# Designing a minibinder against a GPW/gp25 family protein

The target was a GPW/gp25 family protein from Paracoccaceae.

Target sequence: MTGLSRLTARAIDPDRHLAQSIVDILTTPRGSRVMRRDYGSDLPELIDAPLNGETVVDVFAATAEALDAWEPRLRLRRVEIGAAAAGTMSLVLTGEVGGHPGSFEVSL

Starting minibinder: HSYKKTYIITVNLTDIVKRASPGEDPDDVAYRYQVEIIRELKKAIKEQLNKDPEFGKQAPLALELFNKLLSKNTAEFTNTLDIEVEEPEQ

Co-folded model of the target and the binder:
């Protein structure tokens, strides 16, 4: 039994759970959790750097590495930088979840 | 607007190409080794920056390289894969 109804299904959404996991992984600095020091990503350390070809390489690699380690349900296919300003950045992640297209925006 | 600069980035995928099994879906192999593939591209981009510092001043070129690589499967890979990017509209 799923336990879901039409009136409560909007609050329990598998894509929302996945989106929350993705956001938590990418916004949690590695080493910040006492019991899981390798959990998270290097992205929080990278958002203060000037955005250019070299630093965007580091951002992209850190995103892919963290999601590969901690959220294998998403097959990452595309990363775009949405908005970027000093100390802030948004990423648009496109990929596949269970063989179906998915898109997630993460504000850092 | 025909004066486009073309960059060719060479990525060393020798170790990844060796890991594909006969009959395995090339897309699944590319995904399974995606982090290793991305690390090789990162290395290649940094080598290109040493040769031509103007290459990477614009984030869009680096993003295009990553997204082109992410869209490939191992049937498109060679031991040294060349990825070509051009500056858009000049």
């Amino acid at each position: 039994m799923t336990g879901l109804s039409r009136l409560t299904a909007r609050a329990i959404d598998p894509d929302r759970h996945l989106a929350q996991s993705i956001v938590d992984i990418l916004t949690t600095p590695r080493g910040s959790r006492v019991m899981r020091r390798d959990y998270g990503s290097d992205l929080p350390e990278l958002i203060d750097a000037p955005l250019n070809g070299e630093t965007v390489v580091d951002v992209f690699a850190a995103t892919a590495e963290a999601l590969d380690a901690w959220e294998p349900r998403l097959r990452l296919r595309r990363v775009e930088i949405g908005a970027a300003a000093a100390g802030t950045m948004s990423l648009v992640l496109t990929g596949e979840v269970g063989g179906h297209p998915g898109s997630f925006e993460v504000s850092l | 607007h025909s004066y486009k600069k073309t960059y060719i980035i060479t990525v060393n995928l020798t170790d990844i190409v060796k890991r594909a099994s006969p009959g395995e879906d090339p897309d699944d192999v590319a995904y399974r080794y995606q982090v290793e593939i991305i690390r090789e591209l990162k290395k290649a981009i940094k080598e290109q920056l040493n040769k031509d510092p103007e290459f990477g001043k614009q984030a869009p070129l680096a993003l295009e390289l990553f997204n082109k690589l992410l869209s490939k499967n191992t049937a498109e890979f060679t031991n040294t894969l060349d990825i070509e990017v051009e500056e858009p509209e000049q």

All the structures and binding effects here came from computation, and none from measurement.

## The target's strand and neighboring helix

We began with two replacements in the binder, glutamine 34 to tyrosine and phenylalanine 66 to leucine, and predicted affinity stayed about level. Gln34 had hydrogen-bonded to the backbone of the target's Leu76. In a shifted pose, Tyr34 lay against Arg77 and Arg78 and bonded to the Val79 backbone. Leu66, meanwhile, gave up the phenylalanine's hold on the target's Val57 and Phe60. Gains and losses may have cancelled, and the starting design remained the incumbent, our best so far.

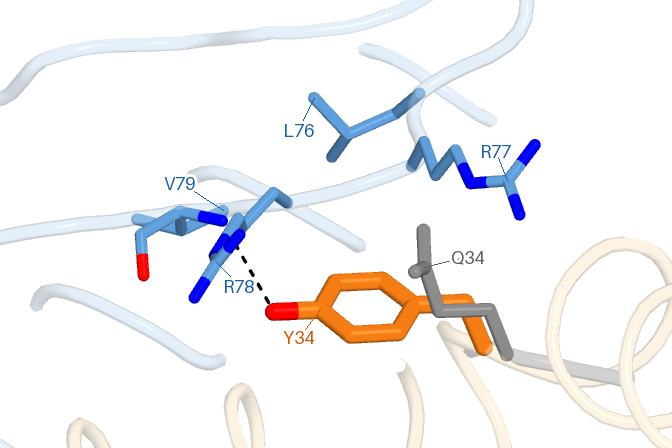
Glutamine 34 to tyrosine near target residues Leu76 to Val79, with the old binder laid onto the new pose; old side chains are gray, new ones orange and target residues blue. The close-ups each come from a single predicted structure, whose polar contacts are dashed; the text goes by what most predictions agree on, which may be fewer bonds.

The next trial changed isoleucine 45 to lysine, and predicted affinity decreased sharply. Ile45, on the binder's second helix, had rested against the target's Val57. The variant could not be placed with confidence, but a charged side chain plausibly made a poor partner for that nonpolar surface.

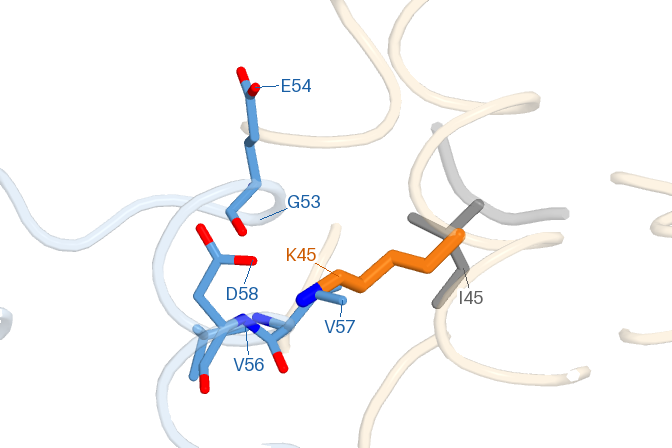
Isoleucine 45 to lysine, laid onto the earlier design's pose, near the target's Val56, Val57 and Asp58.

Isoleucine 38 to threonine, on the same helix, was disfavored by the calculation. Both side chains touched the target's Ala61, but threonine is smaller and more polar, and probably covered it less well. Farther away, the binder's Asp27 lost its salt bridges to Arg75 and Arg77.

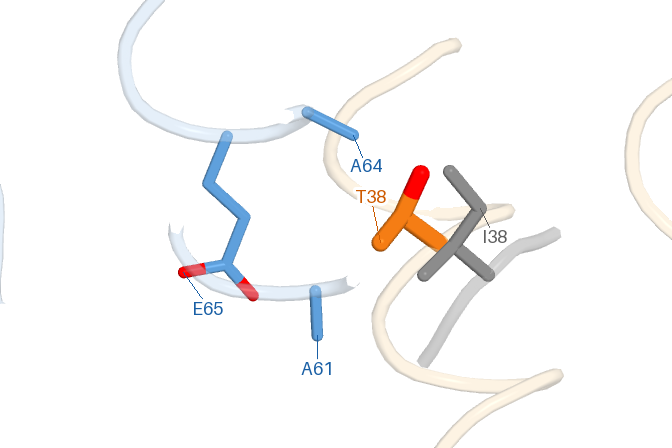
Isoleucine 38 to threonine beside the target's Ala61, Ala64 and Glu65.

Predicted affinity decreased when we combined valine 35 to proline with alanine 59 to glycine. Val35 had leaned on the target's Glu65 and Asp68, and Ala59 on Asn52 and Val56. No reliable pose emerged. Proline and glycine both tend to destabilize helices, so either could have been responsible.

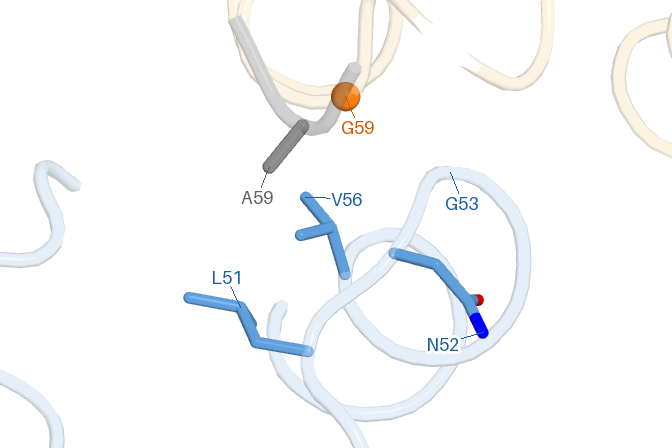
Alanine 59 to glycine near the target's Leu51, Asn52, Gly53 and Val56.

## Around Gly53 and the target's arginines

Alanine 62 to isoleucine, on the binder's fourth helix, was favored by the calculation. Like the alanine, Ile62 sat against the target's Gly53. Glycine has no side chain, so a larger nonpolar neighbor may have filled the space over it better. Although the binder's Ala59 lost touch with Val56, this design became the incumbent.

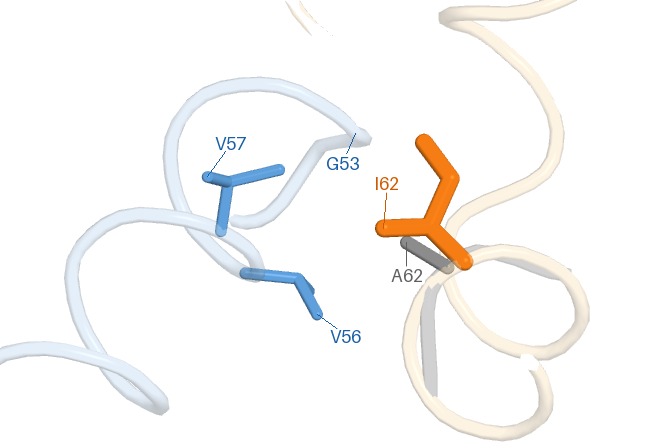
Alanine 62 to isoleucine facing the target's Gly53, Val56 and Val57.

We then paired aspartate 27 to tryptophan with tyrosine 31 to glutamate, and predicted affinity was essentially unchanged. Asp27 had formed salt bridges with the target's Arg75 and Arg77, whereas Trp27 found no lasting partner. Glu31 took over those bridges, giving up the tyrosine's hydrogen bonds to the Pro72 and Leu74 backbones. The negative charge had apparently just moved a turn along the helix. We kept the incumbent.

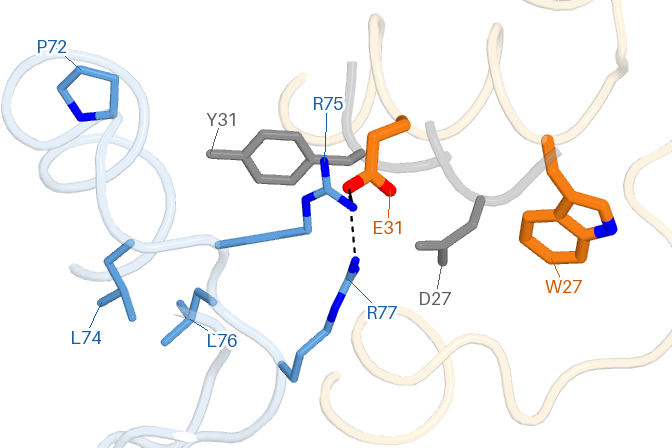
Aspartate 27 to tryptophan and tyrosine 31 to glutamate near the target's Pro72, Leu74, Arg75 and Arg77.

With leucine 70 to glycine, predicted affinity decreased. Leu70 had nestled against the target's Phe60 and Arg77. Gly70 made a backbone hydrogen bond to Arg77, which seemingly could not make up for the missing nonpolar side chain.

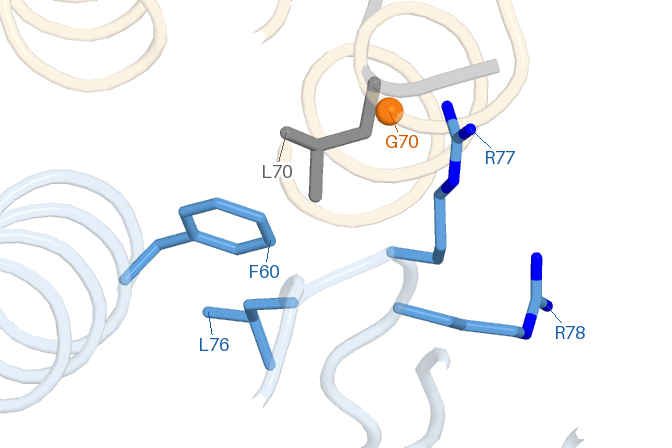
Leucine 70 to glycine beside the target's Phe60, Arg77 and Arg78.

Glycine 56 to glutamine, in the binder's third helix, increased predicted affinity. The backbone hydrogen bond to the target's Gly53 persisted, and the binder's Ala59 and Ile62 now both reached Val56. Perhaps a less flexible backbone helped to seat these neighbors. Gln56 joined Ile62 in the incumbent.

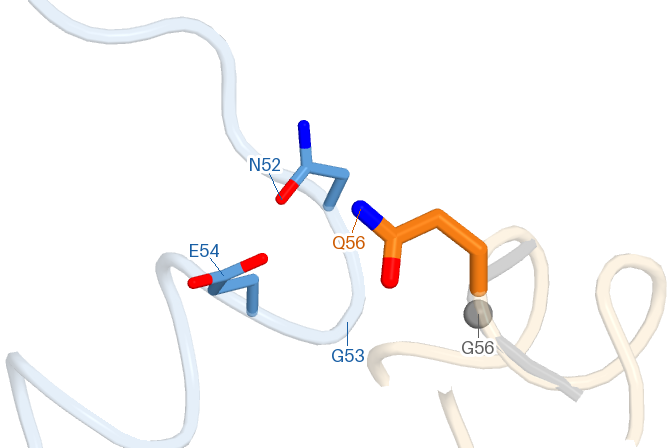
Glycine 56 to glutamine near the target's Asn52, Gly53 and Glu54.

## Along the target's helix

Valine 35 to glutamine together with phenylalanine 66 to serine was strongly disfavored by the calculation. The model gave no trustworthy pose. The pair removed both the valine beside the target's Glu65 and Asp68 and the ring over Val57 and Phe60. Polar substitutes probably suited those contacts poorly, though we could not apportion the loss.

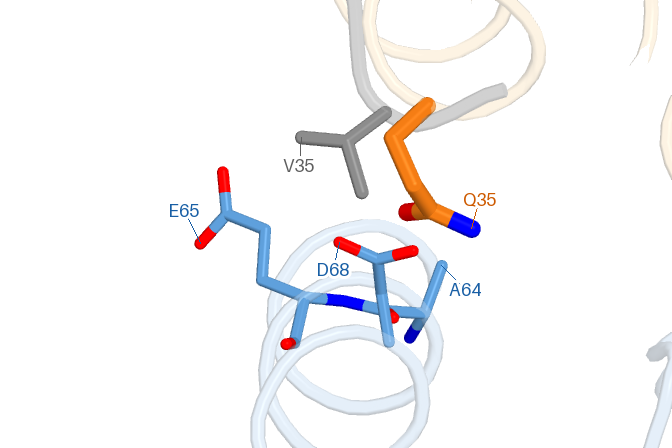
Valine 35 to glutamine, laid onto the earlier design's pose, near the target's Ala64, Glu65 and Asp68.

Valine 35 to glycine, on its own, decreased predicted affinity. Gly35 only grazed the target's Asp68. Nearby, the binder's Gln34 lost its hydrogen bond to Leu76, and Arg39 its salt bridge to Glu65. The valine may therefore have supported its neighbors as well as making contacts of its own.

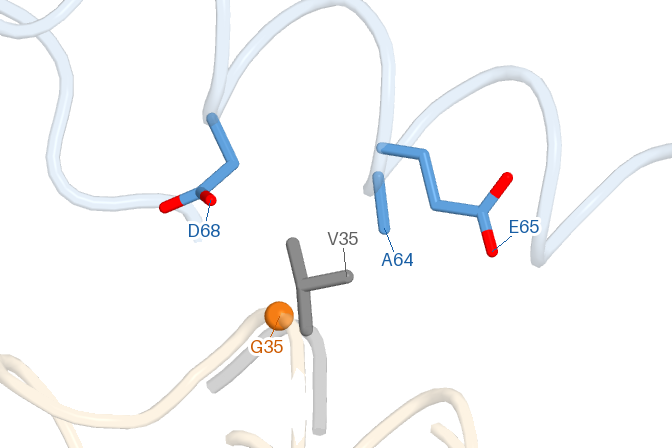
Valine 35 to glycine opposite the target's Ala64, Glu65 and Asp68.

A large decrease in predicted affinity followed valine 35 to threonine combined with isoleucine 62 to proline. Again the binder's placement was uncertain. Threonine has valine's shape but brings a hydroxyl, while proline removed the isoleucine that had covered the target's Gly53 and Val56 and could have distorted the helix.

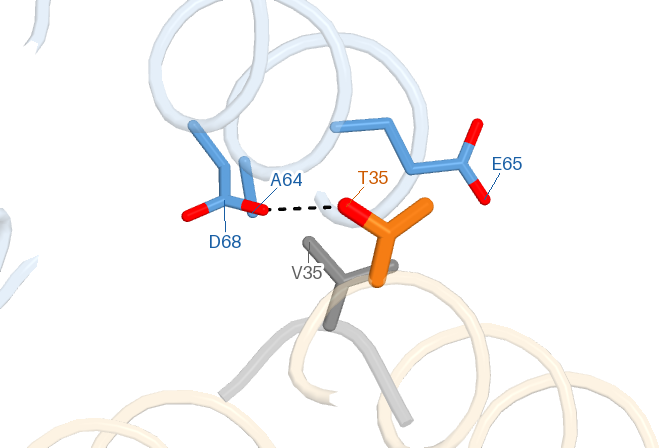
Valine 35 to threonine by the target's Ala64, Glu65 and Asp68.

## The target's loops and the Phe60 patch

The calculation disfavored alanine 59 to leucine. Leu59 kept the alanine's contacts with the target's Asn52 and Val56 and added Leu51. Elsewhere, though, the binder's Asp27 let go of Arg77, Tyr31 of Pro72, and Ile38 of Phe60. The extra bulk may have nudged the whole binder out of its seat.

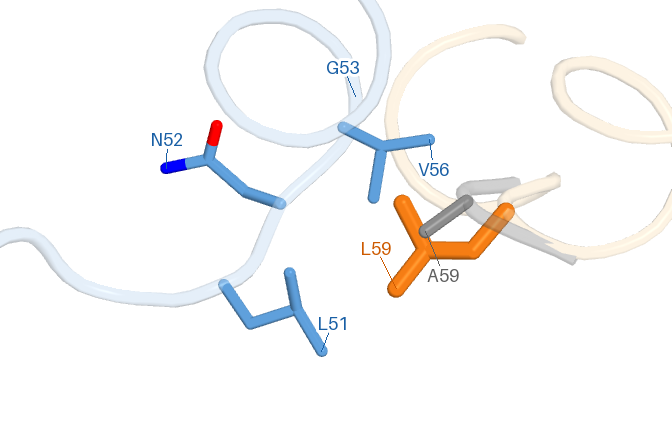
Alanine 59 to leucine among the target's Leu51, Asn52, Gly53 and Val56.

For glutamate 64 to tyrosine plus leucine 70 to glutamate, predicted affinity decreased steeply. Glu64 had formed a salt bridge with the target's Arg78, and Leu70 had covered Phe60 and Arg77. Without a dependable pose, we could only suspect the lost charge pair, the new charge beside an aromatic ring, or both.

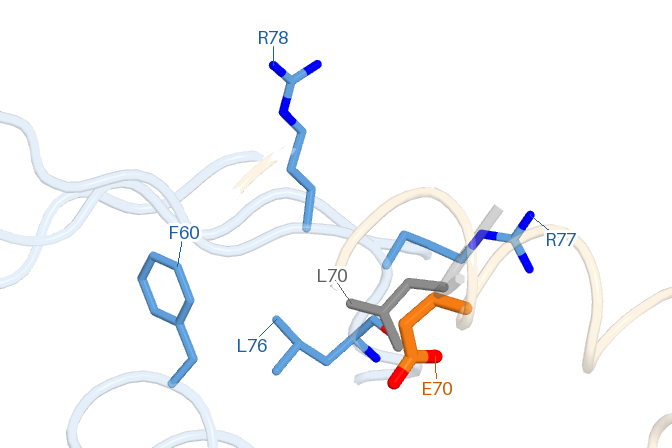
Leucine 70 to glutamate near the target's Phe60, Arg77 and Arg78.

Aspartate 28 to histidine with leucine 63 to tyrosine was heavily disfavored by the calculation. His28 made no stable contact where the aspartate had paired with the target's Arg75, and the binder's Asp27 lost its bridge to Arg77. Leu63 had touched Val56, Phe60, Val79 and Glu80; Tyr63 kept Val56 and reached Ile81 instead of the others. Either the missing charge or the bulky ring could have been costly.

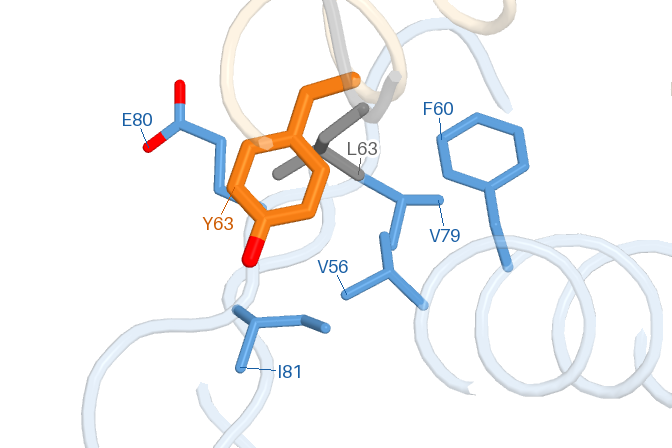
Leucine 63 to tyrosine among the target's Val56, Phe60, Val79, Glu80 and Ile81.

When we made tyrosine 31 to phenylalanine alongside leucine 63 to alanine, predicted affinity increased. Phe31 lacked the tyrosine's hydrogen bonds but lay against the target's Leu74 and Arg75. Ala63 retained only Phe60, while the binder's Asn67 gained contact with that ring and Gln56 with Asn52. A smaller residue at 63 may have let the helix settle, but the contacts did not clearly explain the gain. Both replacements entered the incumbent.

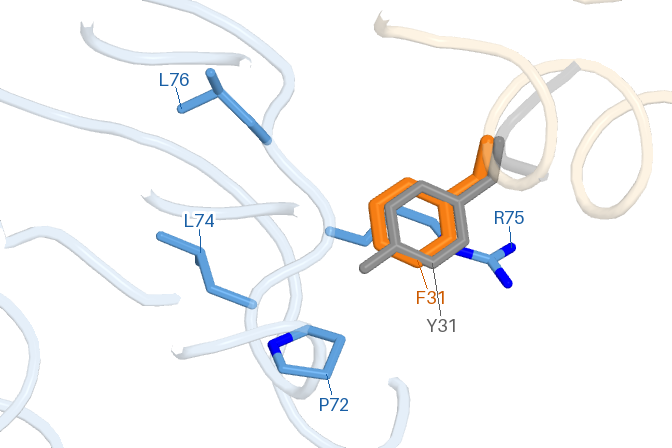
Tyrosine 31 to phenylalanine beside the target's Pro72, Leu74, Arg75 and Leu76.

Valine 35 to glycine with alanine 59 to proline decreased predicted affinity markedly. Gly35 traded the valine's side-chain contacts for a backbone hydrogen bond to the target's Asp68, and Pro59 still touched Asn52. The binder's Arg39 again lost Glu65, and Leu70 slipped off Phe60. Gly35 had already been disfavored alone, and the proline may have added strain.

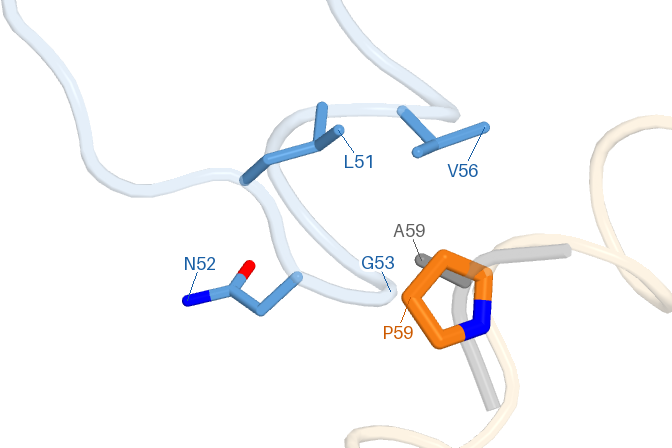
Alanine 59 to proline near the target's Leu51, Asn52, Gly53 and Val56.

## What this target wants

The best design carried Phe31, Gln56, Ile62 and Ala63. Its predicted affinity was far above that of the start, and its interface was modelled with confidence.

Final minibinder: HSYKKTYIITVNLTDIVKRASPGEDPDDVAFRYQVEIIRELKKAIKEQLNKDPEFQKQAPLIAELFNKLLSKNTAEFTNTLDIEVEEPEQ

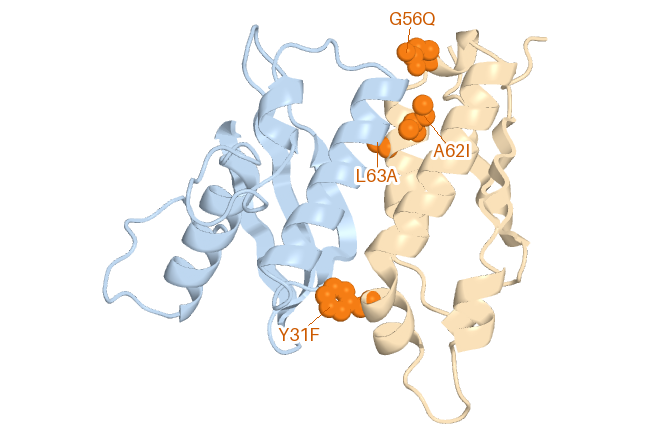
The whole final complex, with the target pale blue, the binder pale orange and side chains that differ from the start as orange spheres.

The predictions favored nonpolar cover along the target's helix: Ile62 over Gly53 and Val56, Ile45 on Val57, Ile38 on Ala61, Leu70 on Phe60, and Val35 against Glu65 and Asp68. Phe66 spanned Val57 and Phe60, although leucine was tolerated there alongside Tyr34. Alanine suited position 59, and the pairing of small Ala63 with aromatic Phe31 was favored.

Around that core, the favored design matched the target's charges. The binder's Asp27 and Asp28 met Arg77 and Arg75, while its Arg39 and Lys46 met Glu65 and Glu54. Its Gln34, Gln56 and Asn67 hydrogen-bonded to the target's backbone.

The calculations argued against lysine at 45, threonine at 38, leucine at 59 and glycine at 35 or 70. Every variant that put proline into a contacting helix was also disfavored, though each carried a second replacement.